# Substitutions in an Antibody Fv Against a Molybdopterin Synthase Sulfur Carrier

The target was the molybdopterin synthase sulfur carrier subunit from Tissierellia.

Target sequence: MKVEVRYFATLRSKGIKKETIELPNEMQVSELLEKLNIKDEDVAILLVNGIITTSDTIIQDKDTISLFPPVGGG

Starting Fv, with heavy (HC) and light (LC) chains each numbered sequentially: VH: EVQLQQSGTVLARPGASVKMSCEASGYDFTDDTVHWVKQRPGQGLEWIGAIDLRRRKTSYIQKFKGKAKLTAVTSTTSVYMELSSLTNEDSAVYYCTLDDQEDDIEYWGQGTLVTVSA VL: EIVLTQSPVTLSVTPGDSVSLSCRASRDVLKALHWFQQTSHESPRLLIKYVYFRASGIPSRFSGSGSGTDFTLSINSVETEDFGMYFCQQSLNWTATFGGGTKLEIK

In silico complex, binder last:
Amino acid sequence: MKVEVRYFATLRSKGIKKETIELPNEMQVSELLEKLNIKDEDVAILLVNGIITTSDTIIQDKDTISLFPPVGGG
Amino acid sequence: EVQLQQSGTVLARPGASVKMSCEASGYDFTDDTVHWVKQRPGQGLEWIGAIDLRRRKTSYIQKFKGKAKLTAVTSTTSVYMELSSLTNEDSAVYYCTLDDQEDDIEYWGQGTLVTVSA
Amino acid sequence: EIVLTQSPVTLSVTPGDSVSLSCRASRDVLKALHWFQQTSHESPRLLIKYVYFRASGIPSRFSGSGSGTDFTLSINSVETEDFGMYFCQQSLNWTATFGGGTKLEIK
Repeated sequence: MKVEVRYFATLRSKGIKKETIELPNEMQVSELLEKLNIKDEDVAILLVNGIITTSDTIIQDKDTISLFPPVGGG
Repeated sequence: EVQLQQSGTVLARPGASVKMSCEASGYDFTDDTVHWVKQRPGQGLEWIGAIDLRRRKTSYIQKFKGKAKLTAVTSTTSVYMELSSLTNEDSAVYYCTLDDQEDDIEYWGQGTLVTVSA
Repeated sequence: EIVLTQSPVTLSVTPGDSVSLSCRASRDVLKALHWFQQTSHESPRLLIKYVYFRASGIPSRFSGSGSGTDFTLSINSVETEDFGMYFCQQSLNWTATFGGGTKLEIK
């Protein structure tokens, strides 16, 4: 299955704004974040298909996952 | 840059239907969501609905279910909104918007004026 | 349906003043709260999405705060181009709604 991950603000530190990721099976967002080396605490707003949700949400084929970091000083 | 060009002013009679267009130029937006917004003169903004082009899914606020119909063509640089059973309450400017999340920009069309009069 | 109530309805200020505009939701919208500006007879433009994140090209004098049901748009040192209408929008579920708007006008 294929999903699109979209990165916002400081999560774009590698210069990547979005990427398509091929997954072998359905999994929780938390499992995807682990594969991407992104900690749960580094994501303050999680969207699946434009809807705010939590990292225990099951990812399905063609899902779009958007990741916003915590707002730090400034 | 992405530009959203909307179709021209519509003068319609009560009970008729109107179909208006929103065309993106400069980019292929087949993976984006297009939203539609109504603004009556002297009033605020009303969200009508959206079409998710990646997932081929539409959503509408309850007020506009059965009133508005959102469609897109298969090679989509264009999306459409059809309003049915027009009344004077449908006289407004209608905007389409596109959220380009890659560049943190939201594009708005120039608006289509619809005037419904007997 | 989620209702957004904006206050004040009108805010009269002198350029250089700092202001706060309120948006209150009828239920917890989490952080799915956005701010738009409409000046003159132009199309609205996005200022801030998801409470905190300024859209590209938006000056840093615009900032957002809040959570749950209470949200604030702050404008630090209002400039003449800032006068106009401000709307909040929520997008918690598969649909969205706008608030009634706040008019920012010159005193």

All structures and outcomes here were computed, and none was tested experimentally.

## CDR-H3 and the light-chain loops

Round 1 made HC E102V + LC L30Q, a mutant predicted to bind far more avidly than the starting design. In CDR-H3, E102 had formed a salt bridge with target K18. Valine instead packed against both K17 and K18, and its backbone hydrogen bond moved from target K17 to R12. LC Q30 lay against target I52, as leucine had. Packing along the lysines' hydrocarbon stems may have outweighed an exposed salt bridge, though neither substitution was tested alone. Both were kept.

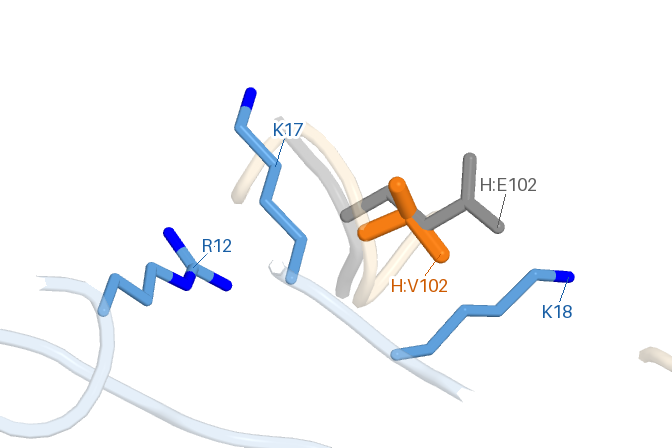
HC E102V beside target R12, K17 and K18, with the old side chain gray, the new one orange and the target blue. The close-ups each come from a single predicted structure, whose polar contacts are dashed; a bond that most other predictions lack is treated as absent in the text.

In round 2, the HC D31E + LC Y50E + LC L92Q variant was predicted to bind far worse than the best design so far. The model could not place it reliably. HC D31 and LC L92 had only grazed the target, but Y50 in CDR-L2 had rested on target L47 and F68, where burying a carboxylate would plausibly be costly.

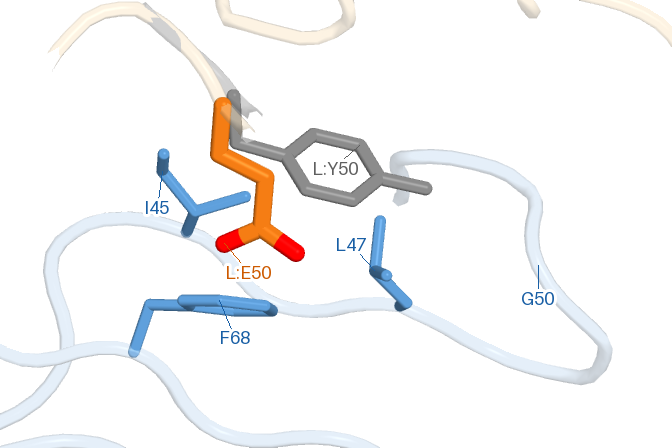
LC Y50E, overlaid on the earlier pose, with target I45, L47, G50 and F68.

Round 3 tried HC R55I + LC Y50Q, and the predicted consequence for complex formation was a large loss. I55 in CDR-H2 still packed against target N49, whereas LC Q50 retained target F68 but lost L47. A polar amide may have covered these nonpolar strand residues poorly, although removing the arginine could also have mattered.

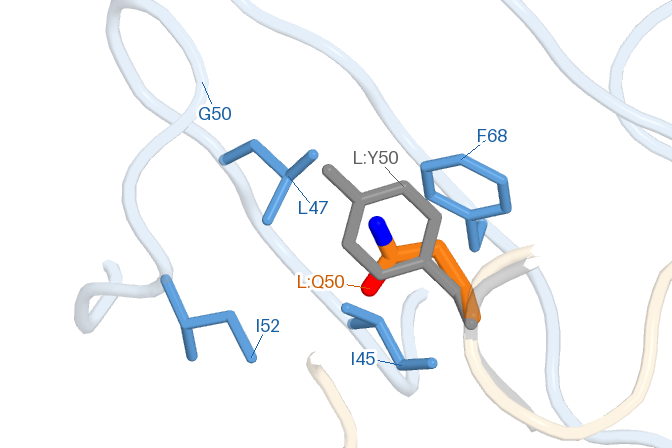
LC Y50Q with target I45, L47, G50, I52 and F68.

For HC R55N + HC V102W + HC D103Q, in round 4, modelled binding was much lower. No dependable pose emerged. The substitutions removed the acid paired with target K17, put a bulky ring where valine had fitted, and shortened the residue beside target N49. Any of these could have been responsible.

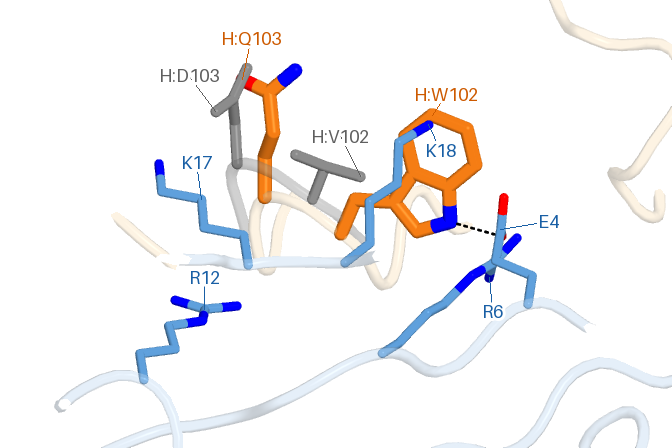
HC V102W + HC D103Q with target E4, R6, R12, K17 and K18.

The round 5 mutant, HC V102W + LC Y52G + LC F53Y, was expected to bind less avidly. W102 lost the backbone bond to target R12, bonding to K17 instead, and G52 nearly let go of target V71. Y53 hydrogen-bonded to the target P69 backbone and reached I45, but no longer packed on A9 or P69. LC W94 also left target N49. The new bond apparently did not repay these losses.

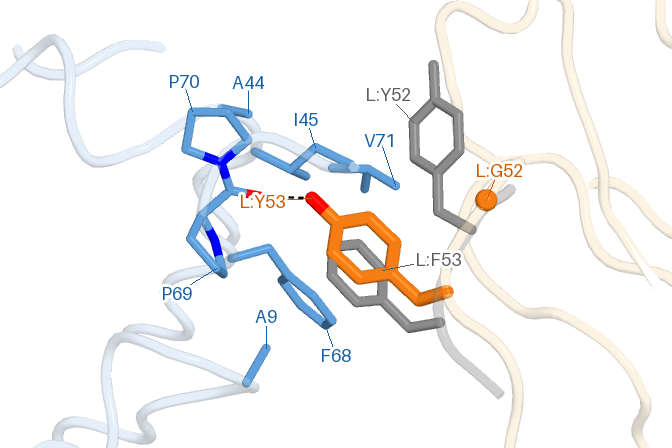
LC F53Y + LC Y52G with target A9, A44, I45, F68, P69, P70 and V71.

In round 6, the LC L92V + LC N93T variant was predicted to bind better. Both CDR-L3 positions only brushed target I51 before and after, so the contacts did not explain the result. The pair was carried forward.

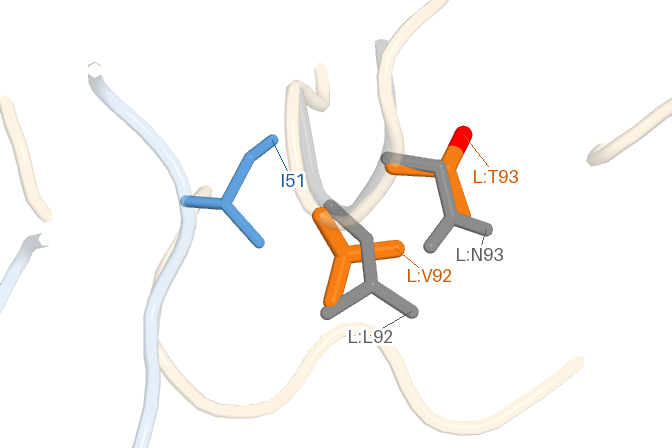
LC L92V + LC N93T beside target I51.

Round 7 combined HC Q101E + HC E106D + LC Y50I, with a computed gain in binding. E101 turned a hydrogen bond with target R6 into a salt bridge, added a hydrogen bond to S66 and kept its packing on F8. LC I50 covered target I45 as well as L47 and F68, suggesting that this patch needed hydrophobic coverage rather than a ring. D106 made no lasting contact, while HC R54 gained a hydrogen bond to target T64 but approached the like-charged R6. All three substitutions were kept, their contributions unresolved.

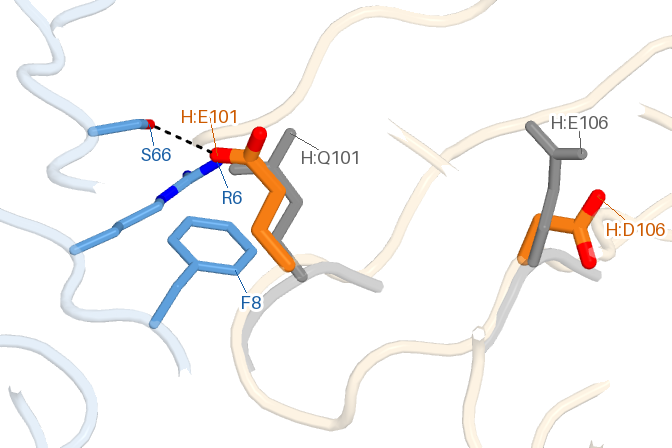
HC Q101E + HC E106D with target R6, F8 and S66.

## CDR-H2 and the surface around target K62

For HC R55E + HC V102F, in round 8, predicted binding was much lower than for the best design so far. The complex had no trustworthy pose. R55 had hydrogen-bonded to target N49 and packed against K62; glutamate reversed its charge and could not donate such a bond. Phenylalanine may also have been too bulky beside target K17 and K18.

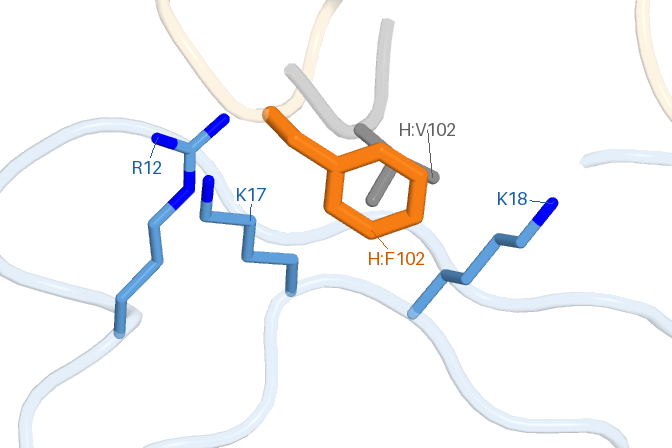
HC V102F with target R12, K17 and K18.

The round 9 mutant, HC R54K + LC Q30L, was expected to bind less avidly. K54 still packed on target K62 and avoided R6, but lost arginine's hydrogen bonds to T64 and the K62 backbone. HC R55 took over the latter. LC L30 packed on target I52 just as glutamine had, and LC W94 left target N49. These shifts did not single out a cause.

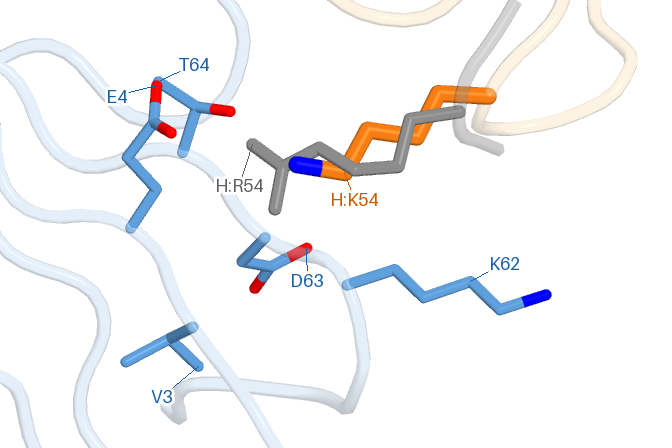
HC R54K with target V3, E4, K62, D63 and T64.

In round 10, the HC R54L + HC R55A + LC F53Y variant was predicted to bind far worse. L54 scarcely reached target K62 and A55 made no stable contact, so the pair's hydrogen bonds disappeared. LC Y53 again traded packing on target A9 and P69 for a bond to the P69 backbone. Losing both long donors from CDR-H2 was a likely contributor.

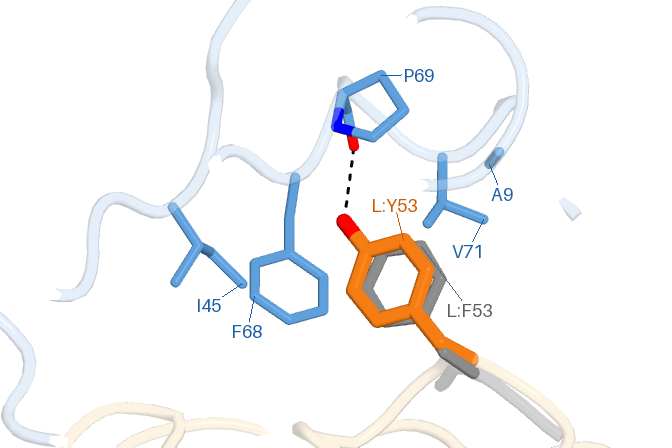
LC F53Y with target A9, I45, F68, P69 and V71.

Round 11 tried HC R54H + HC V102A + LC F53N, and the predicted consequence was a large loss. The model found no convincing arrangement. Each substitution shortened a contacting side chain, and asparagine seemed especially ill suited to replace the ring lying across target A9, F68, P69 and V71.

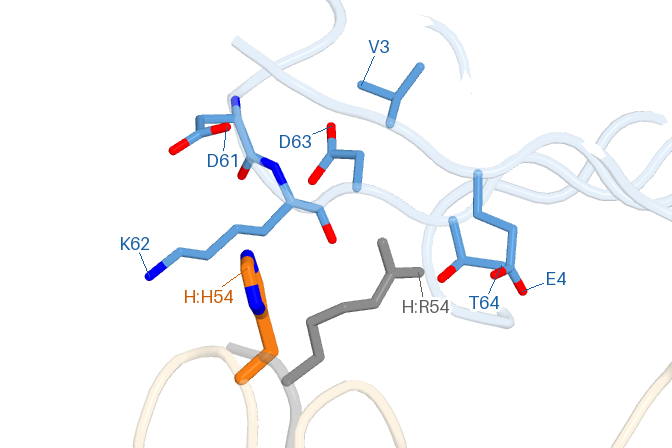
HC R54H, overlaid on the earlier pose, with target V3, E4, D61, K62, D63 and T64.

For HC R54K + LC W94G, in round 12, modelled binding was about steady. K54 kept only its packing on target K62, while G94 in CDR-L3 lost target N49 and barely reached I51. Neither the arginine nor the tryptophan therefore appeared essential, but the pair was not adopted.

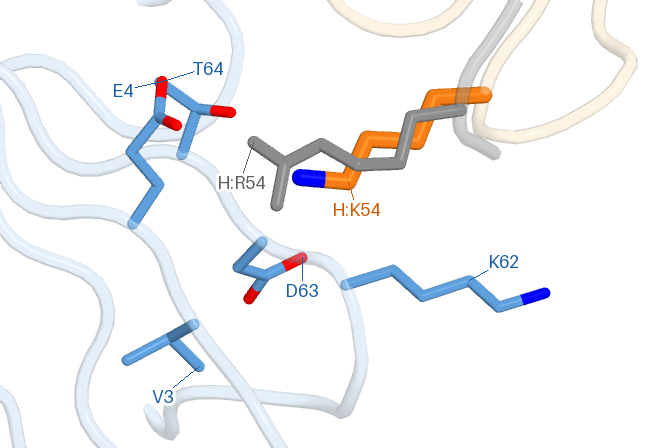
HC R54K with target V3, E4, K62, D63 and T64.

The round 13 mutant, HC T33P + HC R54K + LC W94P, was expected to bind more avidly. K54 again packed on target K62, and HC R55 now supplied the hydrogen bonds to both T64 and the K62 backbone. LC P94 retained packing on target I51. P33 in CDR-H1 made no steady contact, though prolines can stiffen loops. Since R54K had also appeared in a loss and a tie, its effect probably depended on the accompanying substitutions. All three were carried forward.

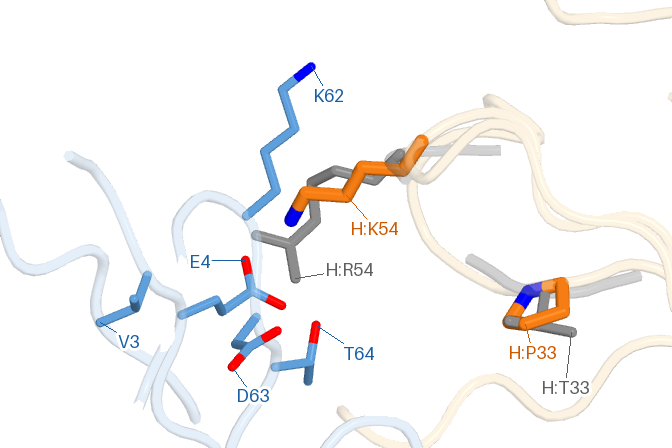
HC R54K + HC T33P with target V3, E4, K62, D63 and T64.

## The target's basic residues and hydrophobic patch

In round 14, the HC D31E + HC D103N + LC K31H variant was predicted to bind about as well as the best design so far. E31 gained a salt bridge with target K18 but approached the like-charged E4. N103 gave up the bridge to target K17, and HC E101 lost its backbone bond to R12. LC H31 packed on target I45 as lysine had. Gains and losses may have cancelled, and none of the substitutions was kept.

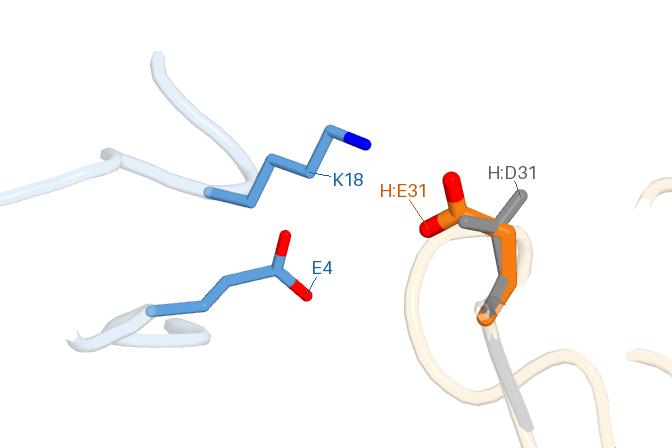
HC D31E with target E4 and K18.

Round 15 made HC V102E + LC K49Y + LC I50V, with a large predicted loss of binding. E102 restored the salt bridge to target K18 but no longer packed on R6. Framework Y49 added packing on target F8 and F68, whereas the shorter V50 lost L47. As in round 3, uncovering L47 accompanied a steep decline, though other substitutions again shared the blame.

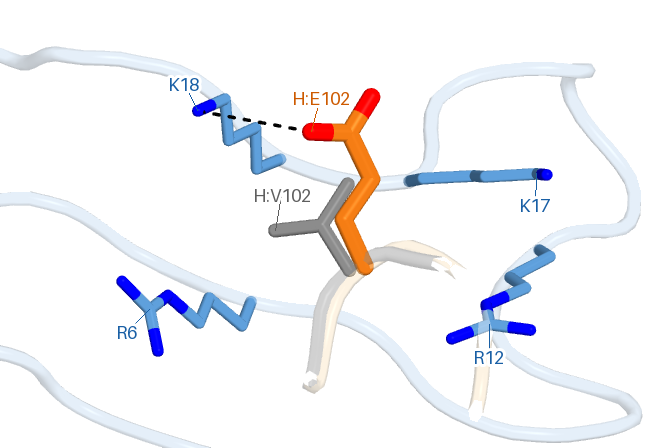
HC V102E with target R6, R12, K17 and K18.

## The resulting design

The best design overall came from round 13 and was predicted to bind far better than the start, with a confidently modelled interface. It carried HC T33P, R54K, Q101E, E102V and E106D, together with LC L30Q, Y50I, L92V, N93T and W94P.

Its sequence: VH: EVQLQQSGTVLARPGASVKMSCEASGYDFTDDPVHWVKQRPGQGLEWIGAIDLKRRKTSYIQKFKGKAKLTAVTSTTSVYMELSSLTNEDSAVYYCTLDDEVDDIDYWGQGTLVTVSA VL: EIVLTQSPVTLSVTPGDSVSLSCRASRDVQKALHWFQQTSHESPRLLIKIVYFRASGIPSRFSGSGSGTDFTLSINSVETEDFGMYFCQQSVTPTATFGGGTKLEIK

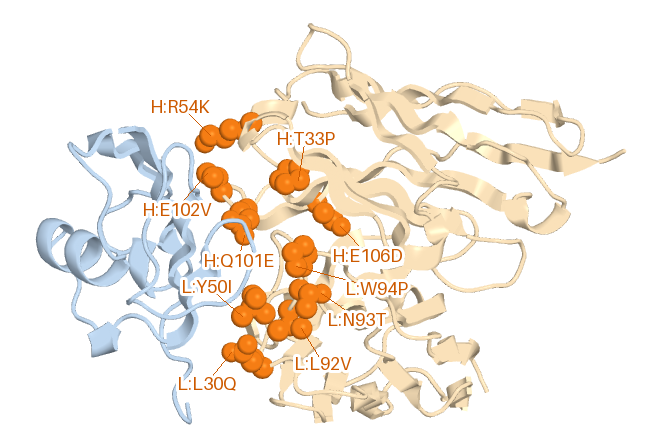
The whole final complex, with the target pale blue, the binder pale orange and side chains that differ from the start as orange spheres.

## What the target asks of a binder

The predictions favored acids facing the target's basic residues: HC E101 and D32 at R6, HC D104 at R12, and, less strictly, HC D103 at K17. At HC 102 they favored compact, hydrophobic valine; variants carrying aromatic residues, alanine or glutamate there fared worse.

On the target's hydrophobic surface, they favored LC I50 across I45, L47 and F68, LC F53 across A9, F68, P69 and V71, and LC Y52 against V71. Near target N49, K62 and T64, they favored the long hydrogen-bond donor HC R55, with lysine or arginine at HC 54. LC 94 did not need a large ring beside target I51.

The predictions argued against residues at LC 50 that were polar or shorter than isoleucine, and against replacing LC F53 or HC R55. Because every round combined substitutions, these preferences remained inferences from predicted outcomes.